Reading a Mixed Surface: A Minibinder on a Fascin Domain

This site poses a chemical problem: oily side chains sit right beside loops whose backbone is polar and exposed, with a few charged residues around the edge. A binder has to cover the oil without leaving the polar groups unsatisfied. The target was a fascin domain-containing protein from Sclerotiniaceae, and the binder was a 67-residue minibinder. Everything here, structures and outcomes alike, was computed, and nothing was measured.

Target sequence: MSFKVPEMSDAFEKDDTTSTTSIPTPTHSSIDDHFCETIDNAVPEPGGIFIIRKRGYGKVITLEDGNLQLKSSISEIGGCHWVCVEKNGWLGFRNCISGTYIEHDGRGKFYAKATRHKDYESFCVRKHPDGDYLLLTRHWSKLWKMDIKRSSDGLNELIETETGGTTWQFVKVI
Starting binder: MPEKPINKMTDEELKEVLDKMPGMPPFIKKKLIKAKKEGDLKVLKSVRKAYAKPPKWLEEGIKELEQ

A model of the two together, with the target as the first chain:
Amino acid sequence: MSFKVPEMSDAFEKDDTTSTTSIPTPTHSSIDDHFCETIDNAVPEPGGIFIIRKRGYGKVITLEDGNLQLKSSISEIGGCHWVCVEKNGWLGFRNCISGTYIEHDGRGKFYAKATRHKDYESFCVRKHPDGDYLLLTRHWSKLWKMDIKRSSDGLNELIETETGGTTWQFVKVI
Amino acid sequence: MPEKPINKMTDEELKEVLDKMPGMPPFIKKKLIKAKKEGDLKVLKSVRKAYAKPPKWLEEGIKELEQ
């Protein structure tokens, strides 16, 4: 079942779906421990468990003290694993530890405190020519994008922007 | 009745607690059961760190293992 992007008018670019098949080539050490197996550059799809990594820098979206952080290390277990779910054509990302969903607040900030998958927890994805994905948010009748802003204290902060957006790699845990 | 600290649970007791938690996949449950068996504070603290309000069985178990 292919995911349907809600029709809030044309999002950014009309990208004709290419019929070229991607050949997944998992490269990971997998000696008898299913917890350690991953597929880099996976397609975000319902039922999958993903680490969501910033292109280029390796920082991952991590739940820490109830807040979303960008962390450079992936612990064996912790707040960096997200179950992808689907509701009425919208993706959602539920933390494997807390059971709460990534959400925006309608004012450009992200949290992961929601216990339900409703409007502010609704996402779709767009494949970018670089091979990773824009994470698009349901923002009223529009699609906004998850991006990163460097705060004045030098830390990276997840933000919701209308026009920007950065790309995210989905690392599937099997 | 208050739950036991994780370090005093059997594997079966911990599994029952984890099975009631929404959204916890099997690989996380296995890692937690292993961490309990081994007294692995690093893993238990990583799990605690995800929560704003950690479950008492986890917080108390970490506290006891630090003794």
């Amino acid at each position: 079942m292919s995911f349907k992007v809600p029709e809030m008018s044309d999002a950014f670019e009309k990208d004709d779906t290419t019929s070229t098949t991607s050949i997944p080539t998992p490269t990971h050490s997998s000696i008898d421990d299913h917890f350690c197996e991953t597929i880099d550059n996976a397609v975000p799809e319902p039922g999958g468990i993903f680490i969501i990594r910033k292109r280029g820098y390796g920082k991952v979206i991590t739940l820490e003290d109830g807040n979303l952080q960008l962390k450079s290390s992936i612990s064996e277990i912790g707040g960096c694993h997200w179950v992808c779910v689907e509701k009425n054509g919208w993706l959602g990302f539920r933390n494997c530890i807390s059971g709460t969903y990534i959400e925006h607040d309608g004012r450009g900030k992200f949290y992961a405190k929601a216990t339900r998958h409703k409007d502010y927890e609704s996402f779709c994805v767009r494949k970018h020519p670089d091979g990773d994905y824009l994470l698009l948010t349901r923002h009223w009748s529009k699609l906004w994008k998850m991006d990163i802003k460097r705060s004045s204290d030098g830390l990276n902060e997840l933000i919701e922007t209308e026009t920007g957006g950065t790309t995210w790699q989905f690392v599937k845990v099997i | 009745m208050p739950e036991k600290p994780i370090n005093k649970m059997t594997d079966e007791e911990l599994k029952e607690v984890l099975d009631k938690m929404p959204g916890m996949p099997p690989f996380i449950k296995k890692k937690l059961i292993k961490a309990k068996k081994e007294g692995d504070l690093k893993v238990l603290k990583s799990v605690r760190k995800a929560y704003a309000k950690p479950p008492k069985w986890l917080e108390e178990g970490i506290k006891e293992l630090e003794q």

In the starting model, the binder's P25 and F27 covered the target's I49, while I28, V43 and V47 rested on the target's I77. K31 and K49 formed salt bridges with the target's E76 and E64. Y51 hydrogen-bonded to the backbone of the target's I97. This design was the first "current lead".

1. The first mutant carried G23S + I28N. The binder bearing this pair was predicted to engage the target far less tightly than the current lead, which stayed in place. Loop residue G23 had only grazed the target's V83, R94 and C96; S23 sat against V83 and hydrogen-bonded to R94. On helix 2, I28 had covered I77 and I97, but N28 kept only I77. A polar amide probably suits that oily spot poorly, though the pair was never split.

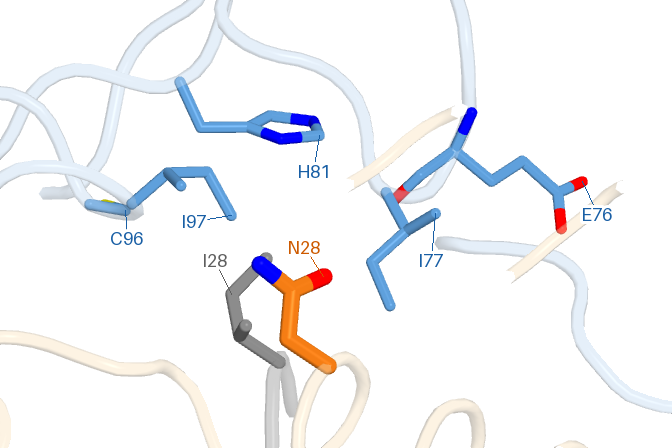
I28N in close-up, old side chain gray and new one orange, with the target's E76, I77, H81, C96 and I97 in blue. Here and below, any dashes link polar atoms that lie close in one sampled model; the description keeps to bonds found in a majority of the models.

2. Next came L32I + V43E. The pair probably improved binding, by the model's reckoning, and became the current lead. On helix 2, position 32 brushed the target's I77 before and after. On helix 3, V43 had rested on I77; E43 touched E76 and I77, and its side chain hydrogen-bonded to the backbone of I77. That new polar partner for an exposed loop may explain the gain, even with the like-charged E76 nearby.

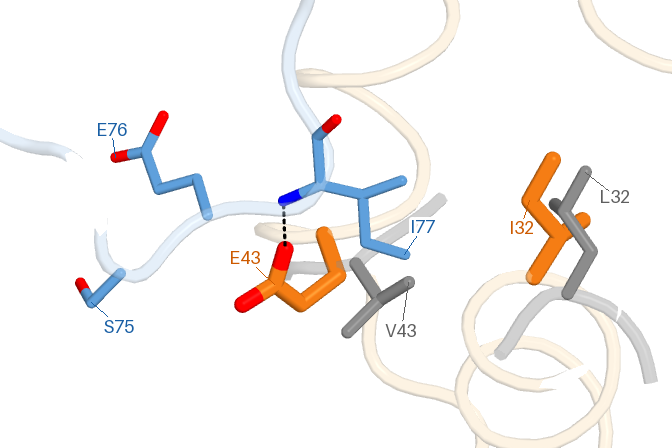
V43E and L32I in close-up, with the target's S75, E76 and I77.

3. Then I28V, alone. Here's what it did to this binder: it kept predicted affinity about the same, and the lead stayed put. I28 had lightly touched the target's I77, H81, C96 and I97, while V28 reached only C96 and I97. Valine is still oily and only slightly smaller, which probably explains why so little changed.

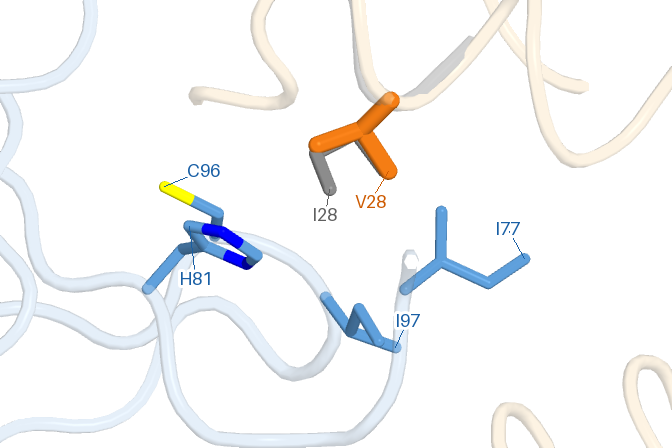
I28V in close-up, with the target's I77, H81, C96 and I97.

4. The next mutant paired K34Q + A50I. It was predicted to engage the target far less tightly than the current lead, which was kept. On helix 2, K34 had sat against the target's D33, and Q34 held no steady contact. On helix 3, A50 had rested on I97; I50 touched L63, G78, G79 and I97, and the whole binder shifted. The extra bulk at 50 may have forced that move, so more contacts did not mean a better prediction.

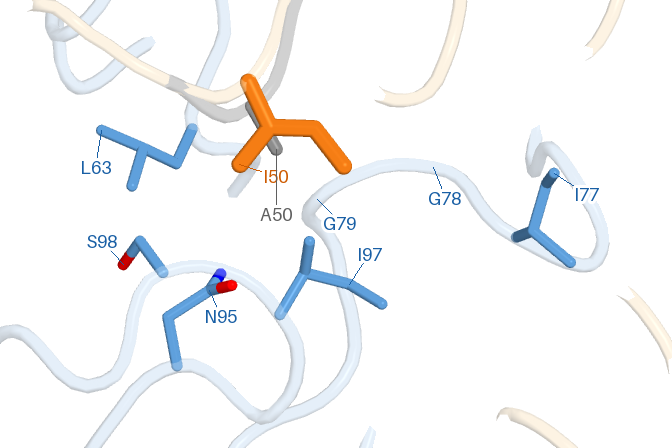
A50I in close-up, with the target's L63, I77, G78, G79, N95, I97 and S98.

5. K34 changed again in K34F + V47I. This pair probably impaired binding, and the predicted loss was large, so the lead stood. F34 lost the contact with the target's D33. On helix 3, V47 and I47 both rested on I77. E43 also ended up close to the like-charged E76. Losing a positive charge near D33 may have hurt, but the contacts don't account for so large a drop.

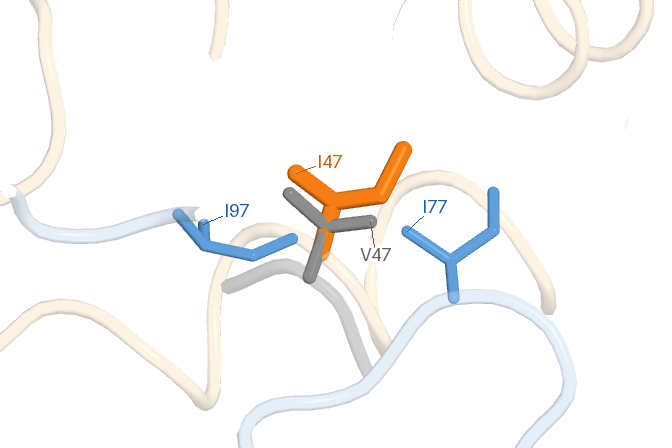
V47I in close-up, with the target's I77 and I97.

6. Now P22L + I28G. Here's what the pair did to this binder: it lowered predicted affinity by a wide margin, and the lead was unchanged. In the loop, P22 had grazed the target's G99, and L22 grazed S98. G28 kept only faint touches on C96 and I97. The binder shifted, and E43 lost its hydrogen bond to the backbone of I77, while P25 came off I49. Glycine offers no oily side chain, which is a likely part of the trouble.

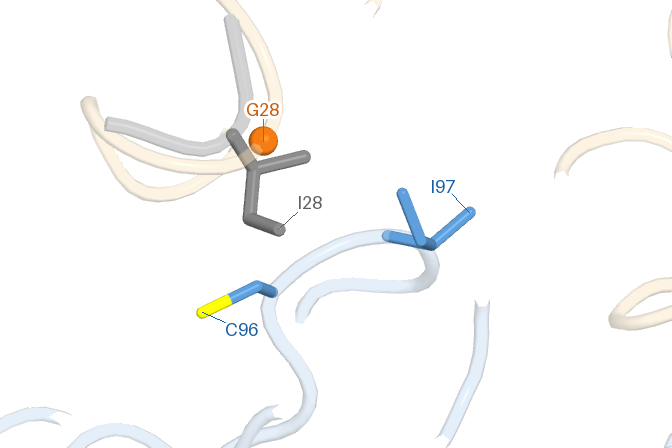
I28G in close-up, the old binder laid onto the new pose, with the target's C96 and I97.

7. F27K was a single mutation on helix 2. The binder bearing it was predicted to engage the target more tightly than the current lead, and it took over that role. F27 had covered the target's C36, I49, H81 and V173; K27 lay on I49 and I174 instead. Elsewhere, the backbone of G23 gained a hydrogen bond to R94, and P25 reached V83. Perhaps lysine's long chain could lie along the oily residues while its charge stayed in water.

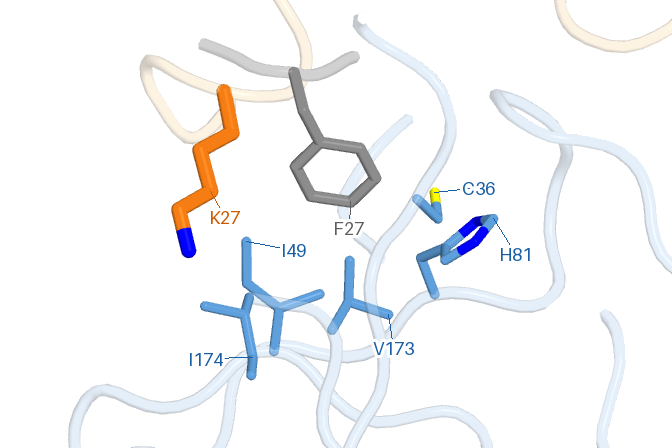
F27K in close-up, with the target's C36, I49, H81, V173 and I174.

8. The same position changed again in K27W + E43V. This pair probably impaired binding, according to the prediction, and the lead stayed. W27 left the target's I49 and I174 for E76 and H81. V43 kept I77 but lost the hydrogen bonds E43 had made to the backbone of E76 and I77. The binder also shifted. Valine's side chain cannot hydrogen-bond, a plausible reason for part of the loss, though W27 may share the blame.

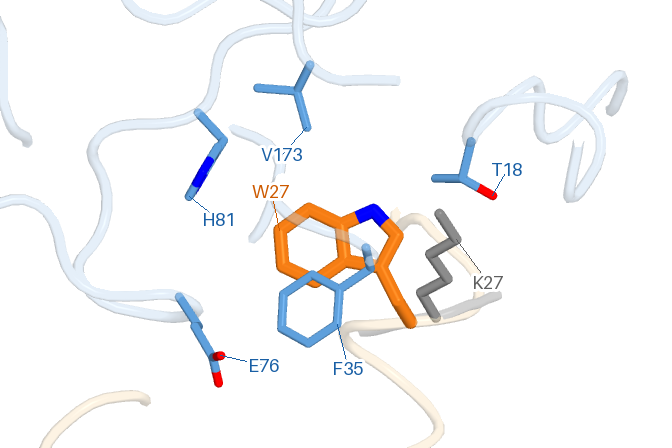
K27W in close-up, the old binder laid onto the new pose, with the target's T18, F35, E76, H81 and V173.

9. Then P25R + E43D. Here's what this pair did to the binder: it lowered predicted affinity sharply, and the lead was retained. In the loop, P25 had touched the target's I49, V83 and C96; R25 kept the first two. D43 still rested on I77 but made none of the hydrogen bonds that E43 had. Aspartate carries the same charge on a shorter side chain, so it may simply have fallen short.

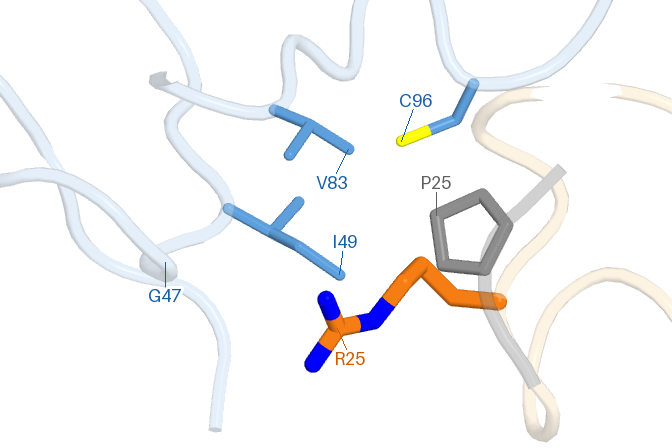
P25R in close-up, with the target's G47, I49, V83 and C96.

10. The following mutant carried I28F + V47I. It was predicted to engage the target far less tightly than the current lead, which remained. In the lead, I28 rested on the target's C96, and V47 on I77 and I97. For the mutant, the model could not place the binder with confidence, so there were no new contacts to interpret. Added size at 28, at 47 or at both may have been too much for the fit.

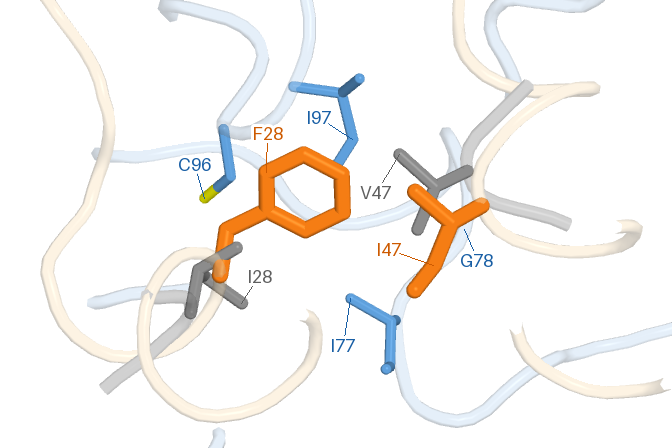
I28F and V47I in close-up, the variant laid onto the earlier design's pose, with the target's I77, G78, C96 and I97.

11. G23W + V47S came next. The pair probably improved binding, the model suggested, and it became the current lead. W23 covered the target's R94, C96, S98 and G99, and its side chain hydrogen-bonded to the backbone of I97. S47 gave up I97 but stayed on I77 and hydrogen-bonded to its backbone. E43 also picked up a hydrogen bond to S75. Tryptophan pairs a broad oily face with a polar group, which seems apt here, but S47 may have contributed too.

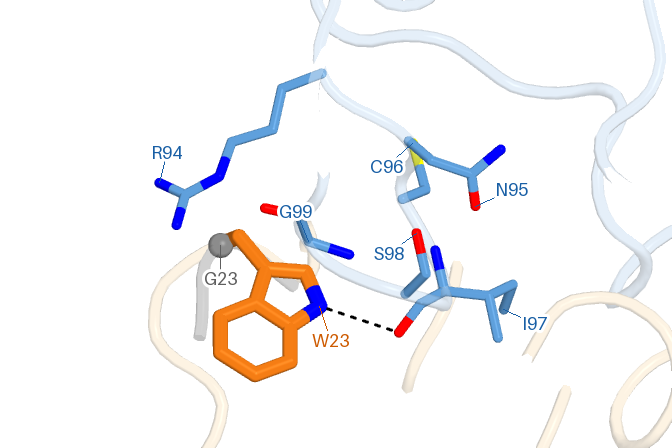
G23W in close-up, with the target's R94, N95, C96, I97, S98 and G99.

12. E43Y + A52P followed. Here's what it did to this binder: it lowered predicted affinity, and the lead held. Y43 rested on the target's I77 but lost E43's hydrogen bonds to S75 and to the backbone of E76 and I77. In the loop, A52 had no steady contact, and P52 only grazed S98. S47 lost its hydrogen bond as well. Swapping a carboxylate for a bulky aromatic ring probably cost that polar network.

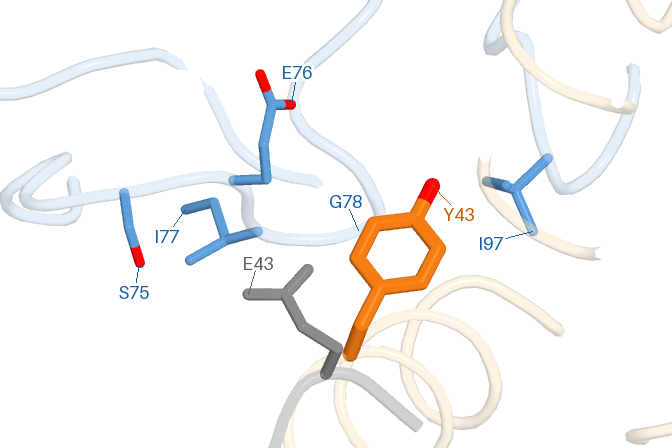
E43Y in close-up, with the target's S75, E76, I77, G78 and I97.

13. Next, M24V + K31Y. The binder bearing both was predicted to engage the target about as tightly as the current lead, which stayed. M24, in the loop, had rested on the target's I97; V24 barely met C96. K31 had held a salt bridge with E76, whereas Y31 hydrogen-bonded to the backbone of F35 and touched F35, C36 and E76. K34 then formed its own salt bridge with E76, which may have made up for the lost charge.

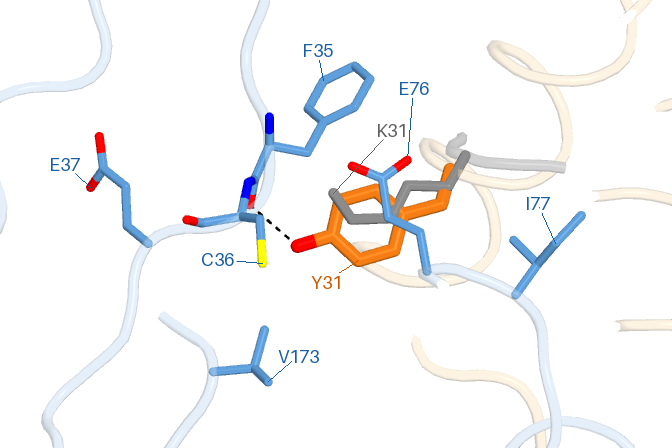
K31Y in close-up, with the target's F35, C36, E37, E76, I77 and V173.

14. Then W23A + I32V. This pair probably impaired binding, and the predicted loss was large; the lead was kept. A23 lost every steady contact W23 had made with the target's R94, C96, I97, S98 and G99. V32 also let go of I77, and the binder shifted. Removing so large an aromatic side chain is the likelier cause, though I32V came along with it.

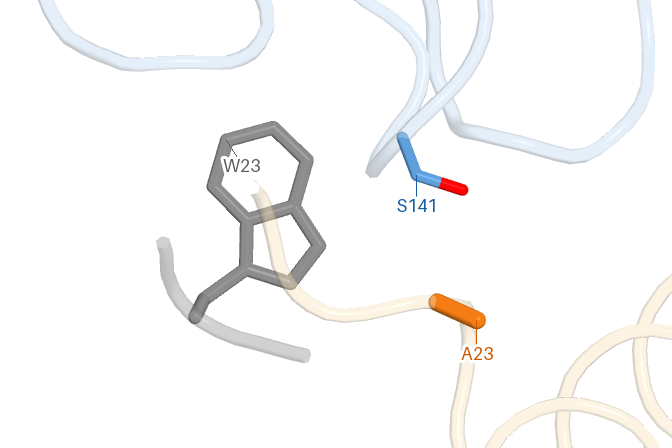
W23A in close-up, the old binder laid onto the new pose, with the target's S141.

15. Last came K27I + K49N. Here's what the pair did to this binder: it kept predicted affinity about the same, so the lead did not change. K27 had touched the target's I174 and hydrogen-bonded to its backbone; I27 only brushed I49, V173 and I174. On helix 3, K49 and N49 both rested on E64 and shared a backbone-to-backbone hydrogen bond with D65. That bond does not depend on the side chain, which may be why N49 was tolerated.

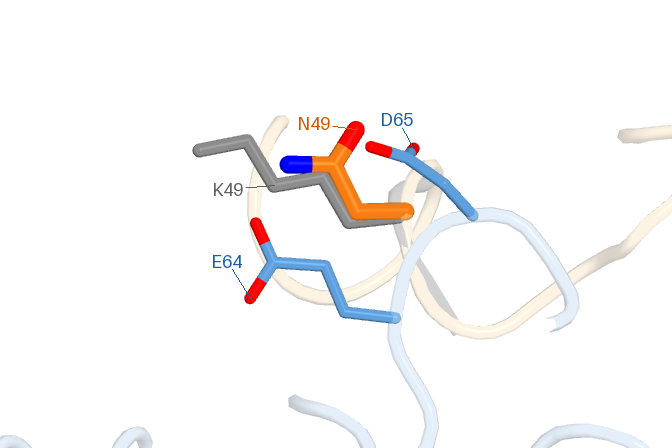
K49N in close-up, with the target's E64 and D65.

The overall best was therefore the mutant that brought in G23W + V47S, on top of L32I, V43E and F27K. It was predicted to be far better than the starting design.

Final binder: MPEKPINKMTDEELKEVLDKMPWMPPKIKKKIIKAKKEGDLKELKSSRKAYAKPPKWLEEGIKELEQ

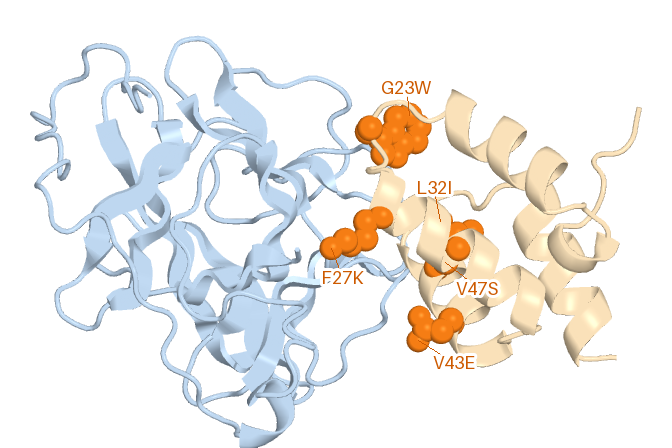
The whole final complex, target pale blue and binder pale orange, with the side chains that differ from the start as orange spheres.

So what does this target want from a binder? The predictions favor a large aromatic at 23, where tryptophan covers the target's R94, C96, S98 and G99; a pair including its loss fared far worse. They favor glutamate at 43, facing the loop from S75 to I77: valine, aspartate and tyrosine there all belonged to weaker pairs. At 28 they favor a mid-sized oily residue. Isoleucine and valine were about equal, while asparagine, glycine and phenylalanine each appeared in pairs that did far worse.

At 27, lysine beat phenylalanine on its own, and isoleucine seemed tolerable; tryptophan came with a weaker pair. Small residues look safer at 47 and 50, where isoleucine always accompanied a large loss, though never alone. A positive charge near the target's E76 looks useful, from K31 or K34, and P25 is best left in place. Above all, the predictions favor matching the exposed loop backbone with polar side chains, and they warn against adding bulk just to gain contacts.